# Reading a nanobody interface with a DUF2380 protein

Our target is a bacterial DUF2380 domain-containing protein. Its site combines a loop rich in glycine and cysteine with neighboring strands that carry aromatic side chains.

Here is the target: MAARWLLPILVLAAGPAAAQTPVAVFPFELADTSGEAAPSSSHDARIALATDHLARKLEQSGRYRPVDLSPLAAEVAATAPRYDCGGCWLEVARKSGAELAVLPAVHKVSTLISTMDLWVADLRSGQYVAHVTGQIRGDTDTAWLRGVDFLVDERLLRQAPP

And here is our starting nanobody: EVQLLESGGGEVQPGGSLRLSCAASGSTLSEYTMSWYRQAPGKQREWVSTISKQGKLNYAESVKGRFTISRDNAKNTLYLQMSSLRAEDTAVYYCARFFRFFGYSPPIDAYWGQGTLVTVKP

The two are predicted to dock like this:
């Protein structure tokens, strides 16, 4: 009588995929009230760097899935400055198929001090569902990237998901 | 104390024109971003047009080229000139005064008027 070894096949039951909420991550905006003369081109690269970093941080959290806004790039650009367009960005964000929008901003107050804000809006209701803010020190790429890390890791992700 | 009063709504034939007014008291409109929104029966309120405090104009794609937002600082009044009206423009129209810049809140918080009804007949 040959003993048959039945190796249990570990079928990992695919549980429901962890729901990652689709989000439209808008480009960072800079409001500069410091009175400093600075080339706008130096901040354009930092805006792109910080925006991409924010999207990656949100995706790495496992809670969010950034949608591709590149098909809407011209419409997104036309909403600037979004902090002063009376909600004009909402219609554009809804076209993306996202459920949330993330609206990042830096207010440069002085040579040394800026504030960074992340606003999260529910695109169905048009209401803000989260707002996180922090002070960043320095006007450098590294300061902005650390600001993003802090706001995502220590503020936004510490809140219950919307 | 901020009060916004819309007027100028009514019935109009397709292709017709109306001018909406939003008179303000308790606030100087020229210092704020102002918008028109509208809400059709059974639908969510939708953005129509904005004039920023710096005077930049923005329009929803559905109204671009047909509607013109403007402001008269002497009368403290916001206007929406509507032309080439269509059945889908039928809605209650609201003006909104947004909060000042440097709160760094994207302006979804606002003072709202009571609205004025625009009906475009078939």
């Amino acid at each position: 009588m040959a003993a048959r070894w039945l190796l249990p096949i570990l079928v990992l039951a695919a549980g429901p995929a962890a729901a990652q909420t689709p989000v439209a991550v808008f480009p960072f905006e800079l409001a500069d009230t410091s009175g400093e003369a600075a080339p706008s081109s130096s901040h354009d690269a930092r805006i792109a760097l910080a925006t991409d970093h924010l999207a990656r941080k949100l995706e790495q959290s496992g809670r969010y899935r950034p949608v591709d806004l590149s098909p809407l790039a011209a419409e997104v650009a036309a909403t600037a400055p979004r902090y002063d367009c009376g909600g004009c960005w909402l219609e554009v964000a809804r076209k993306s198929g996202a459920e949330l929008a993330v609206l990042p901003a830096v207010h440069k107050v002085s040579t040394l001090i800026s504030t960074m804000d992340l606003w999260v809006a529910d695109l169905r209701s048009g209401q803000y569902v989260a707002h996180v803010t922090g002070q960043i020190r320095g006007d450098t790429d590294t300061a902005w990237l650390r600001g993003v890390d802090f706001l995502v890791d220590e503020r936004l992700l510490r809140q219950a998901p919307p | 104390e901020v009060q916004l009063l819309e007027s100028g709504g009514g019935e109009v034939q397709p292709g017709g024109s109306l001018r909406l007014s939003c008179a303000a008291s308790g606030s100087t409109l020229s210092e704020y971003t102002m918008s028109w929104y509208r809400q059709a029966p059974g639908k969510q309120r939708e953005w129509v047009s904005t004039i920023s405090k710096q005077g930049k104009l923005n329009y929803a794609e559905s109204v671009k080229g047909r509607f013109t937002i403007s402001r008269d600082n002497a009368k403290n009044t916001l206007y929406l000139q509507m032309s080439s009206l269509r059945a889908e423009d039928t809605a209650v129209y609201y003006c909104a005064r947004f909060f000042r810049f440097f709160g760094y809140s994207p302006p979804i918080d606002a003072y709202w008027g009571q609205g004025t009804l625009v009906t475009v007949k078939p």

Every structure and every verdict on binding here comes from computation rather than experiment. Numbering is sequential along each chain. Mutations are always in the binder, and the residues they touch are the target's. Each mutant is built on, and compared with, the current lead.

## CDR3 and the edges of the target loop

We begin with F to G at position 98 and P to F at position 106. F98 rests on target G86, and P106 on W119 and Y128. The pair is predicted to weaken binding greatly. No reliable pose emerges, perhaps because CDR3 loses both a packing ring and a stiffening proline.

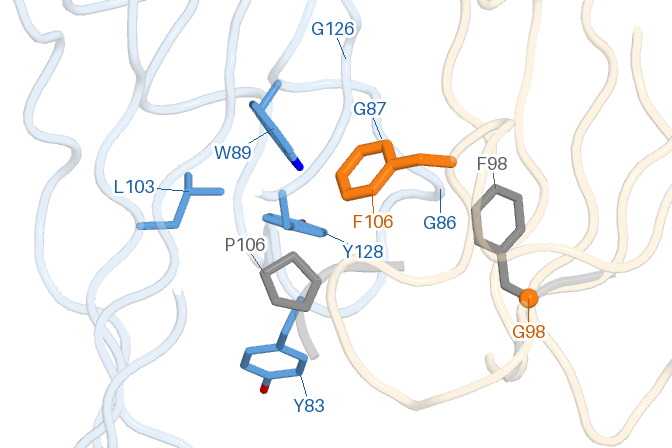
F to G at position 98 and P to F at position 106 near target G86 and Y128, with old side chains gray, new ones orange and target residues blue. The close-ups each come from a single predicted structure, whose polar contacts are dashed; a bond that most other predictions lack is treated as absent in the text.

Next come S to N at position 35 and F to L at position 101, where the old residues graze G86 and Y83, respectively. This mutant is predicted to bind much more tightly and becomes the current lead. N35 still grazes G86, and L101 has no lasting partner. The pose shifts, bringing binder Q44 and R45 to target Q127 while other hydrogen bonds disappear. The mutated residues' contacts don't explain the gain.

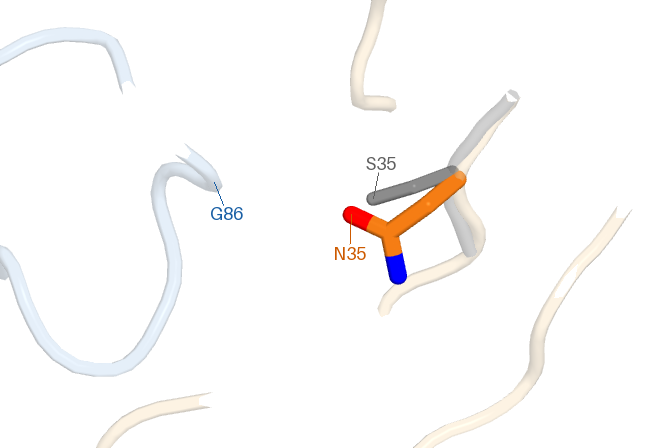
S to N at position 35, beside target G86.

## CDR2, CDR3 and the surface around target Y83

Now take K to V at position 56 and R to H at position 100. K56 hydrogen-bonds to the A78 backbone, while R100 has no regular partner. The result is computed to be strongly unfavorable, with no dependable pose. Valine's inability to make a side-chain hydrogen bond may contribute.

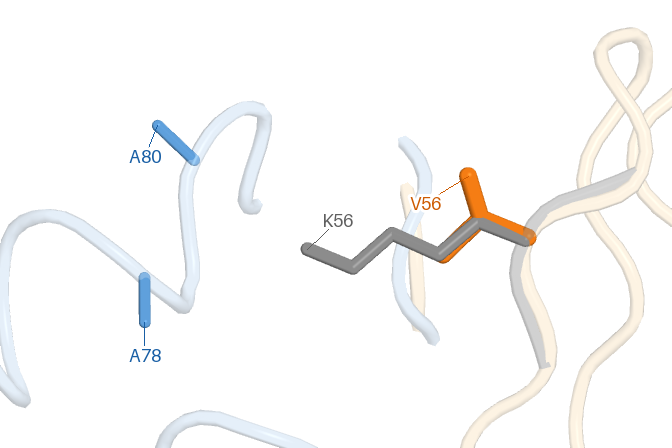
K to V at position 56, near target A78 and A80.

What about N to V at position 58 with S to L at position 105? N58 lies against C88, and S105 brushes Y83. This mutant is far inferior by the score. Its placement is uncertain, so we can only suspect that greasy side chains suit one or both spots poorly.

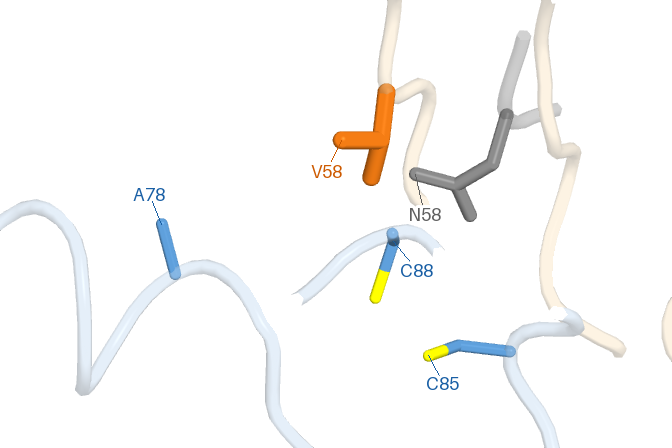
N to V at position 58, near target A78, C85 and C88.

R to H at position 100 returns, now with F to H at position 102. R100 lacks a steady contact, whereas F102 packs against target A31, T33 and Y83. Predicted binding is much weaker, and the pose is unresolved. A more polar ring may spoil that packing, although the mutation at 100 could also be responsible.

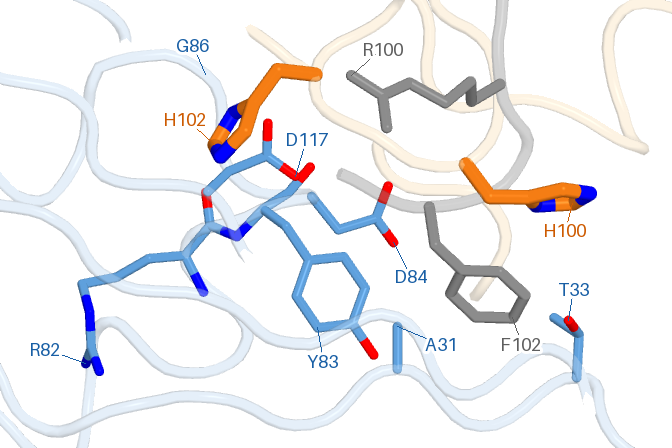
R to H at position 100 and F to H at position 102, near target A31, T33 and Y83.

We turn to T to K at position 33 and N to W at position 58. Binder T33 hydrogen-bonds to D84, and N58 touches C88. Together they are predicted to weaken binding sharply, leaving no trustworthy pose. Lysine could pair with aspartate in principle, but either replacement may be too large here.

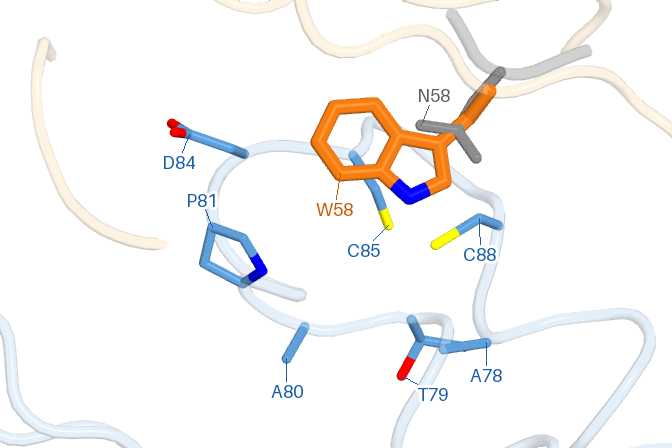
N to W at position 58, near target P81, C85 and C88.

Consider T to R at position 33 with Y to I at position 104. The threonine bonds to D84, while the tyrosine lies among target R82, Y83, L103, A105 and W119. This is computed to be highly unfavorable. No clear pose forms; plausibly, isoleucine cannot cover the surface that the ring does.

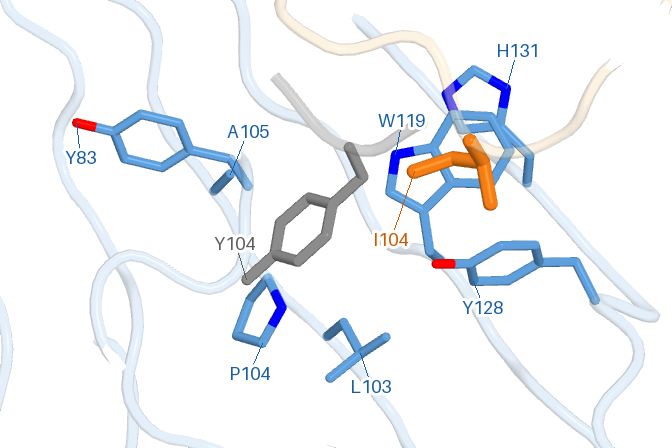
Y to I at position 104, near target Y83, L103 and W119.

The next mutant has T to F at position 50 and S to G at position 105. T50 sits against C85 and G86, and S105 skims Y83. It is predicted to bind more weakly. F50 reaches T79, A80, P81 and C88, while G105 grazes Y83 and W119. The pose shifts and framework contacts with target Q127 are lost, suggesting that the larger ring displaces the binder.

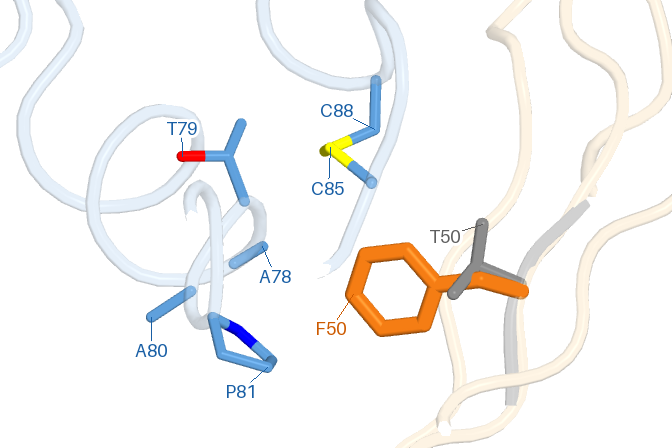
T to F at position 50, near target T79, A80, P81 and C88.

Here we combine S to I at position 52, G to E at position 103, Y to F at position 104 and D to L at position 109. Y104 packs around Y83 and W119; the others lightly touch D84, Y83 and W119, respectively. By the score, the combination is far inferior. Without a credible pose, we cannot separate the missing tyrosine hydroxyl from the other changes.

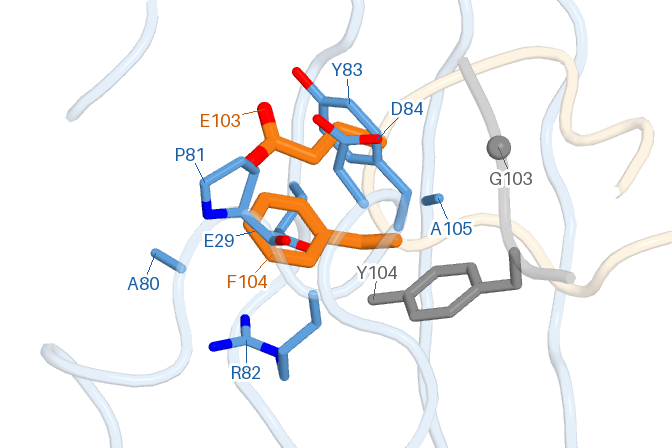
G to E at position 103 and Y to F at position 104, near target R82, Y83 and D84.

Now we pair K to S at position 53 with Y to D at position 104. K53 just reaches D84, and Y104 has its broad packing contacts. Binding is predicted to weaken greatly, with no settled pose. A short, charged side chain probably substitutes poorly for a ring among aromatic neighbors.

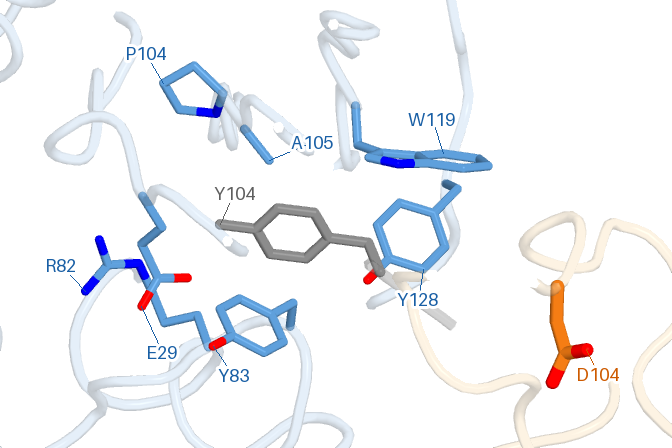
Y to D at position 104, near target R82, Y83 and W119.

Then come S to N at position 52 and L to F at position 101. S52 brushes D84, and L101 has no stable contact. These mutations are predicted to strengthen binding, and both enter the current lead. N52 still only brushes D84, but binder F101 and F102 now meet target H107, and binder K56 bonds to the A80 backbone. Added aromatic packing is a plausible explanation, though neither mutation is tested alone.

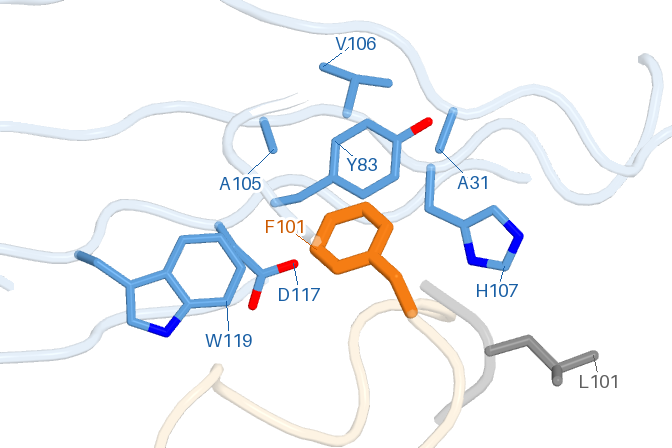
L to F at position 101, near target Y83, H107 and W119.

## The loop backbone and the neighboring strands

We move to N to S at position 35 and N to R at position 58. N35 grazes G86, and N58 rests on C88. This mutant is superior by the score and takes over as the current lead. In a shifted pose, S35 hydrogen-bonds to the G86 backbone, as does binder Y37. R58 bonds to the A80 backbone and lies against C85 and C88. A short donor and a long one seem well matched to this loop.

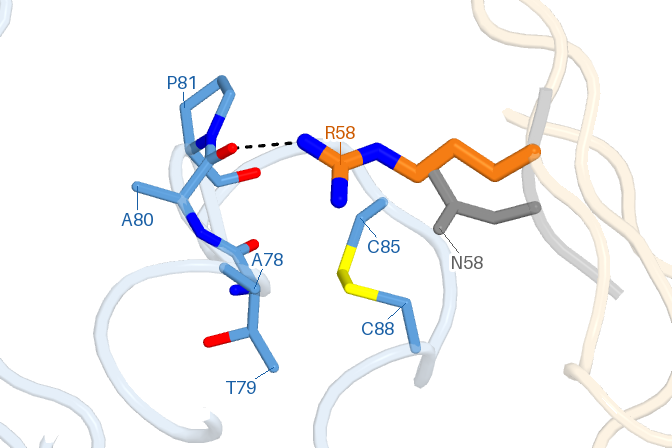
N to R at position 58, near target A80, C85 and C88.

Within CDR3, we have F to H at position 99, G to H at position 103, P to E at position 106 and D to G at position 109. F99 contacts W119 and Y128, P106 contacts W119, D109 skims Y128, and G103 has no steady partner. The set is computed to be favorable, and all four carry forward. H99 keeps the packing and adds a hydrogen bond to W119; the other three make little or no contact. Binder Y104 gains bonds to T115 and D117, while R58 exchanges its loop contacts for others. The new polar contacts on the strands may account for the gain.

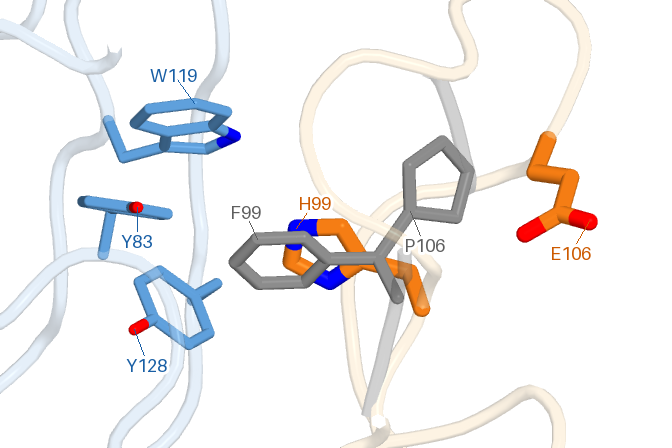
F to H at position 99 and P to E at position 106, near target Y83, W119 and Y128.

Now try H to P at position 99 and I to S at position 108. H99 engages W119 and Y128, while I108 covers Y128, A130 and H131. Predicted binding is essentially unchanged, so the current lead stays. P99 retains the packing, S108 barely reaches the target, and the hydrogen bonds from positions 99 and 104 vanish. Why this costs so little is unclear, but those bonds may be dispensable.

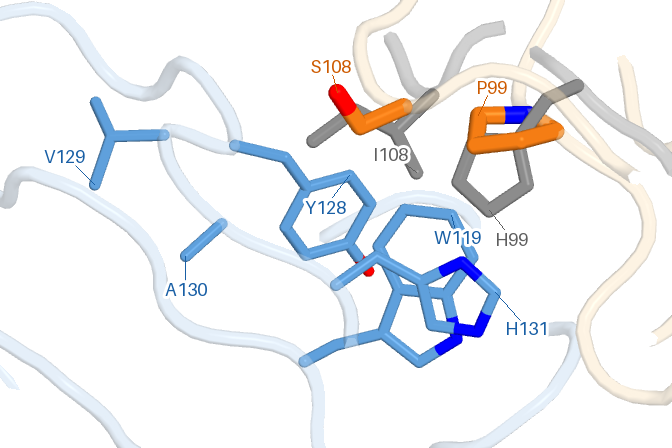
H to P at position 99 and I to S at position 108, near target W119, Y128 and H131.

Our next pair is T to N at position 50 and F to Y at position 98. T50 bonds to the C85 backbone, and F98 lies against G86 and Y128. The mutant is predicted to bind far more weakly. Yet both replacements preserve those contacts, and Y98 adds a bond to the G126 backbone. The contacts leave this result unexplained.

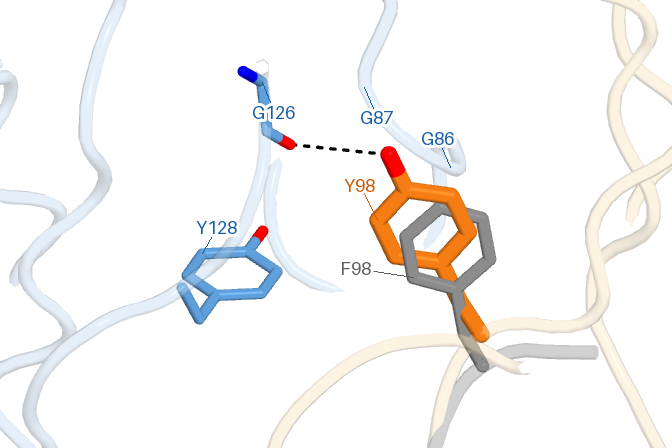
F to Y at position 98, near target G86, G126 and Y128.

Take R to M at position 58 with F to Y at position 101. R58 bonds to the backbone of A78, T79 and P81, while F101 packs against Y83 and W119. The pair is computed to be very unfavorable. The pose moves, leaving M58 against C85 and Y101 against Y83 alone. Losing arginine's hydrogen bonds, the W119 contact, or both probably matters.

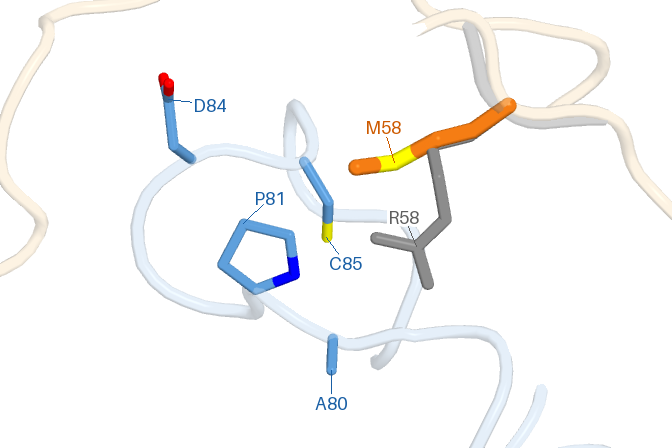
R to M at position 58, near target A80, P81 and C85.

Consider also S to H at position 35 and R to L at position 58. S35 bonds to the backbone of G86, and R58 to that of A78, T79 and P81. These mutations are predicted to weaken binding severely, and no reliable pose remains. Leucine cannot supply arginine's bonds, and histidine may crowd the loop.

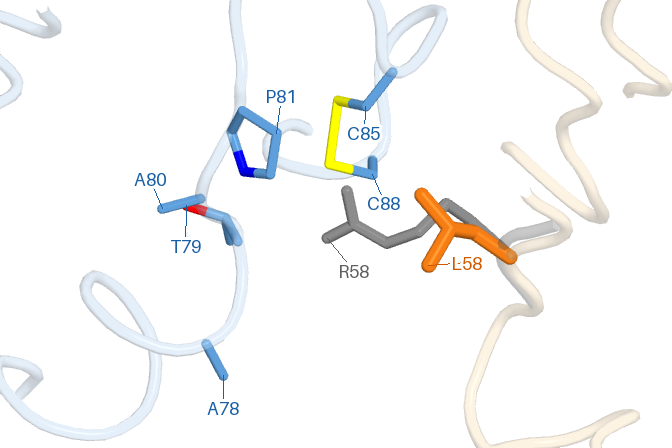
R to L at position 58, near target A78, T79 and P81.

## The interface as a whole

The best design is the mutant that introduces H99, H103, E106 and G109. It also carries N52 and R58, with S35 and F101 as in the starting sequence, and is predicted to bind much more tightly than the start.

Its sequence is: EVQLLESGGGEVQPGGSLRLSCAASGSTLSEYTMSWYRQAPGKQREWVSTINKQGKLRYAESVKGRFTISRDNAKNTLYLQMSSLRAEDTAVYYCARFHRFFHYSEPIGAYWGQGTLVTVKP

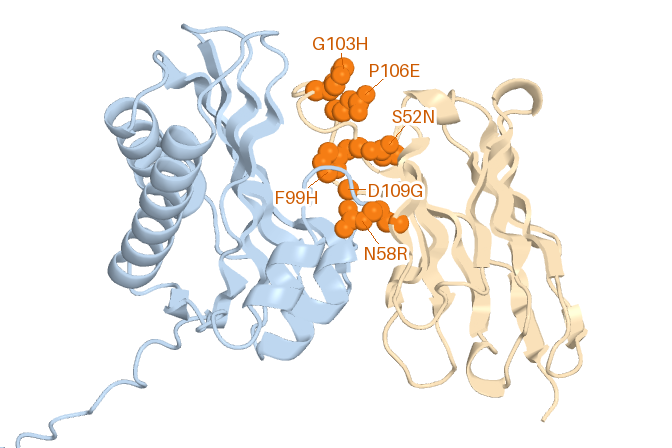
The whole complex, with the target pale blue, the binder pale orange and side chains that differ from the start as orange spheres.

So what does this target want? Along its loop, the predictions favor hydrogen-bonding partners, mostly for the backbone: compact ones at binder positions 33, 35, 50 and 52, and a long arginine at 58. Binder framework residues Y37 and W47 support that patch, while Q44, R45 and W112 reach target R94 or Q127.

Across the loop and strands, they favor aromatic packing from binder F98, F101, F102 and Y104, plus a ring at 99 against target W119 and Y128. Positions 99 and 108 appear to tolerate change.

Because the mutations come in groups, the cautions are inferences. The predictions argue against hydrophobic residues at 58, long basic ones at 33, larger ones at 50, extra hydroxyls on the rings at 98 and 101, and replacing the tyrosine at 104.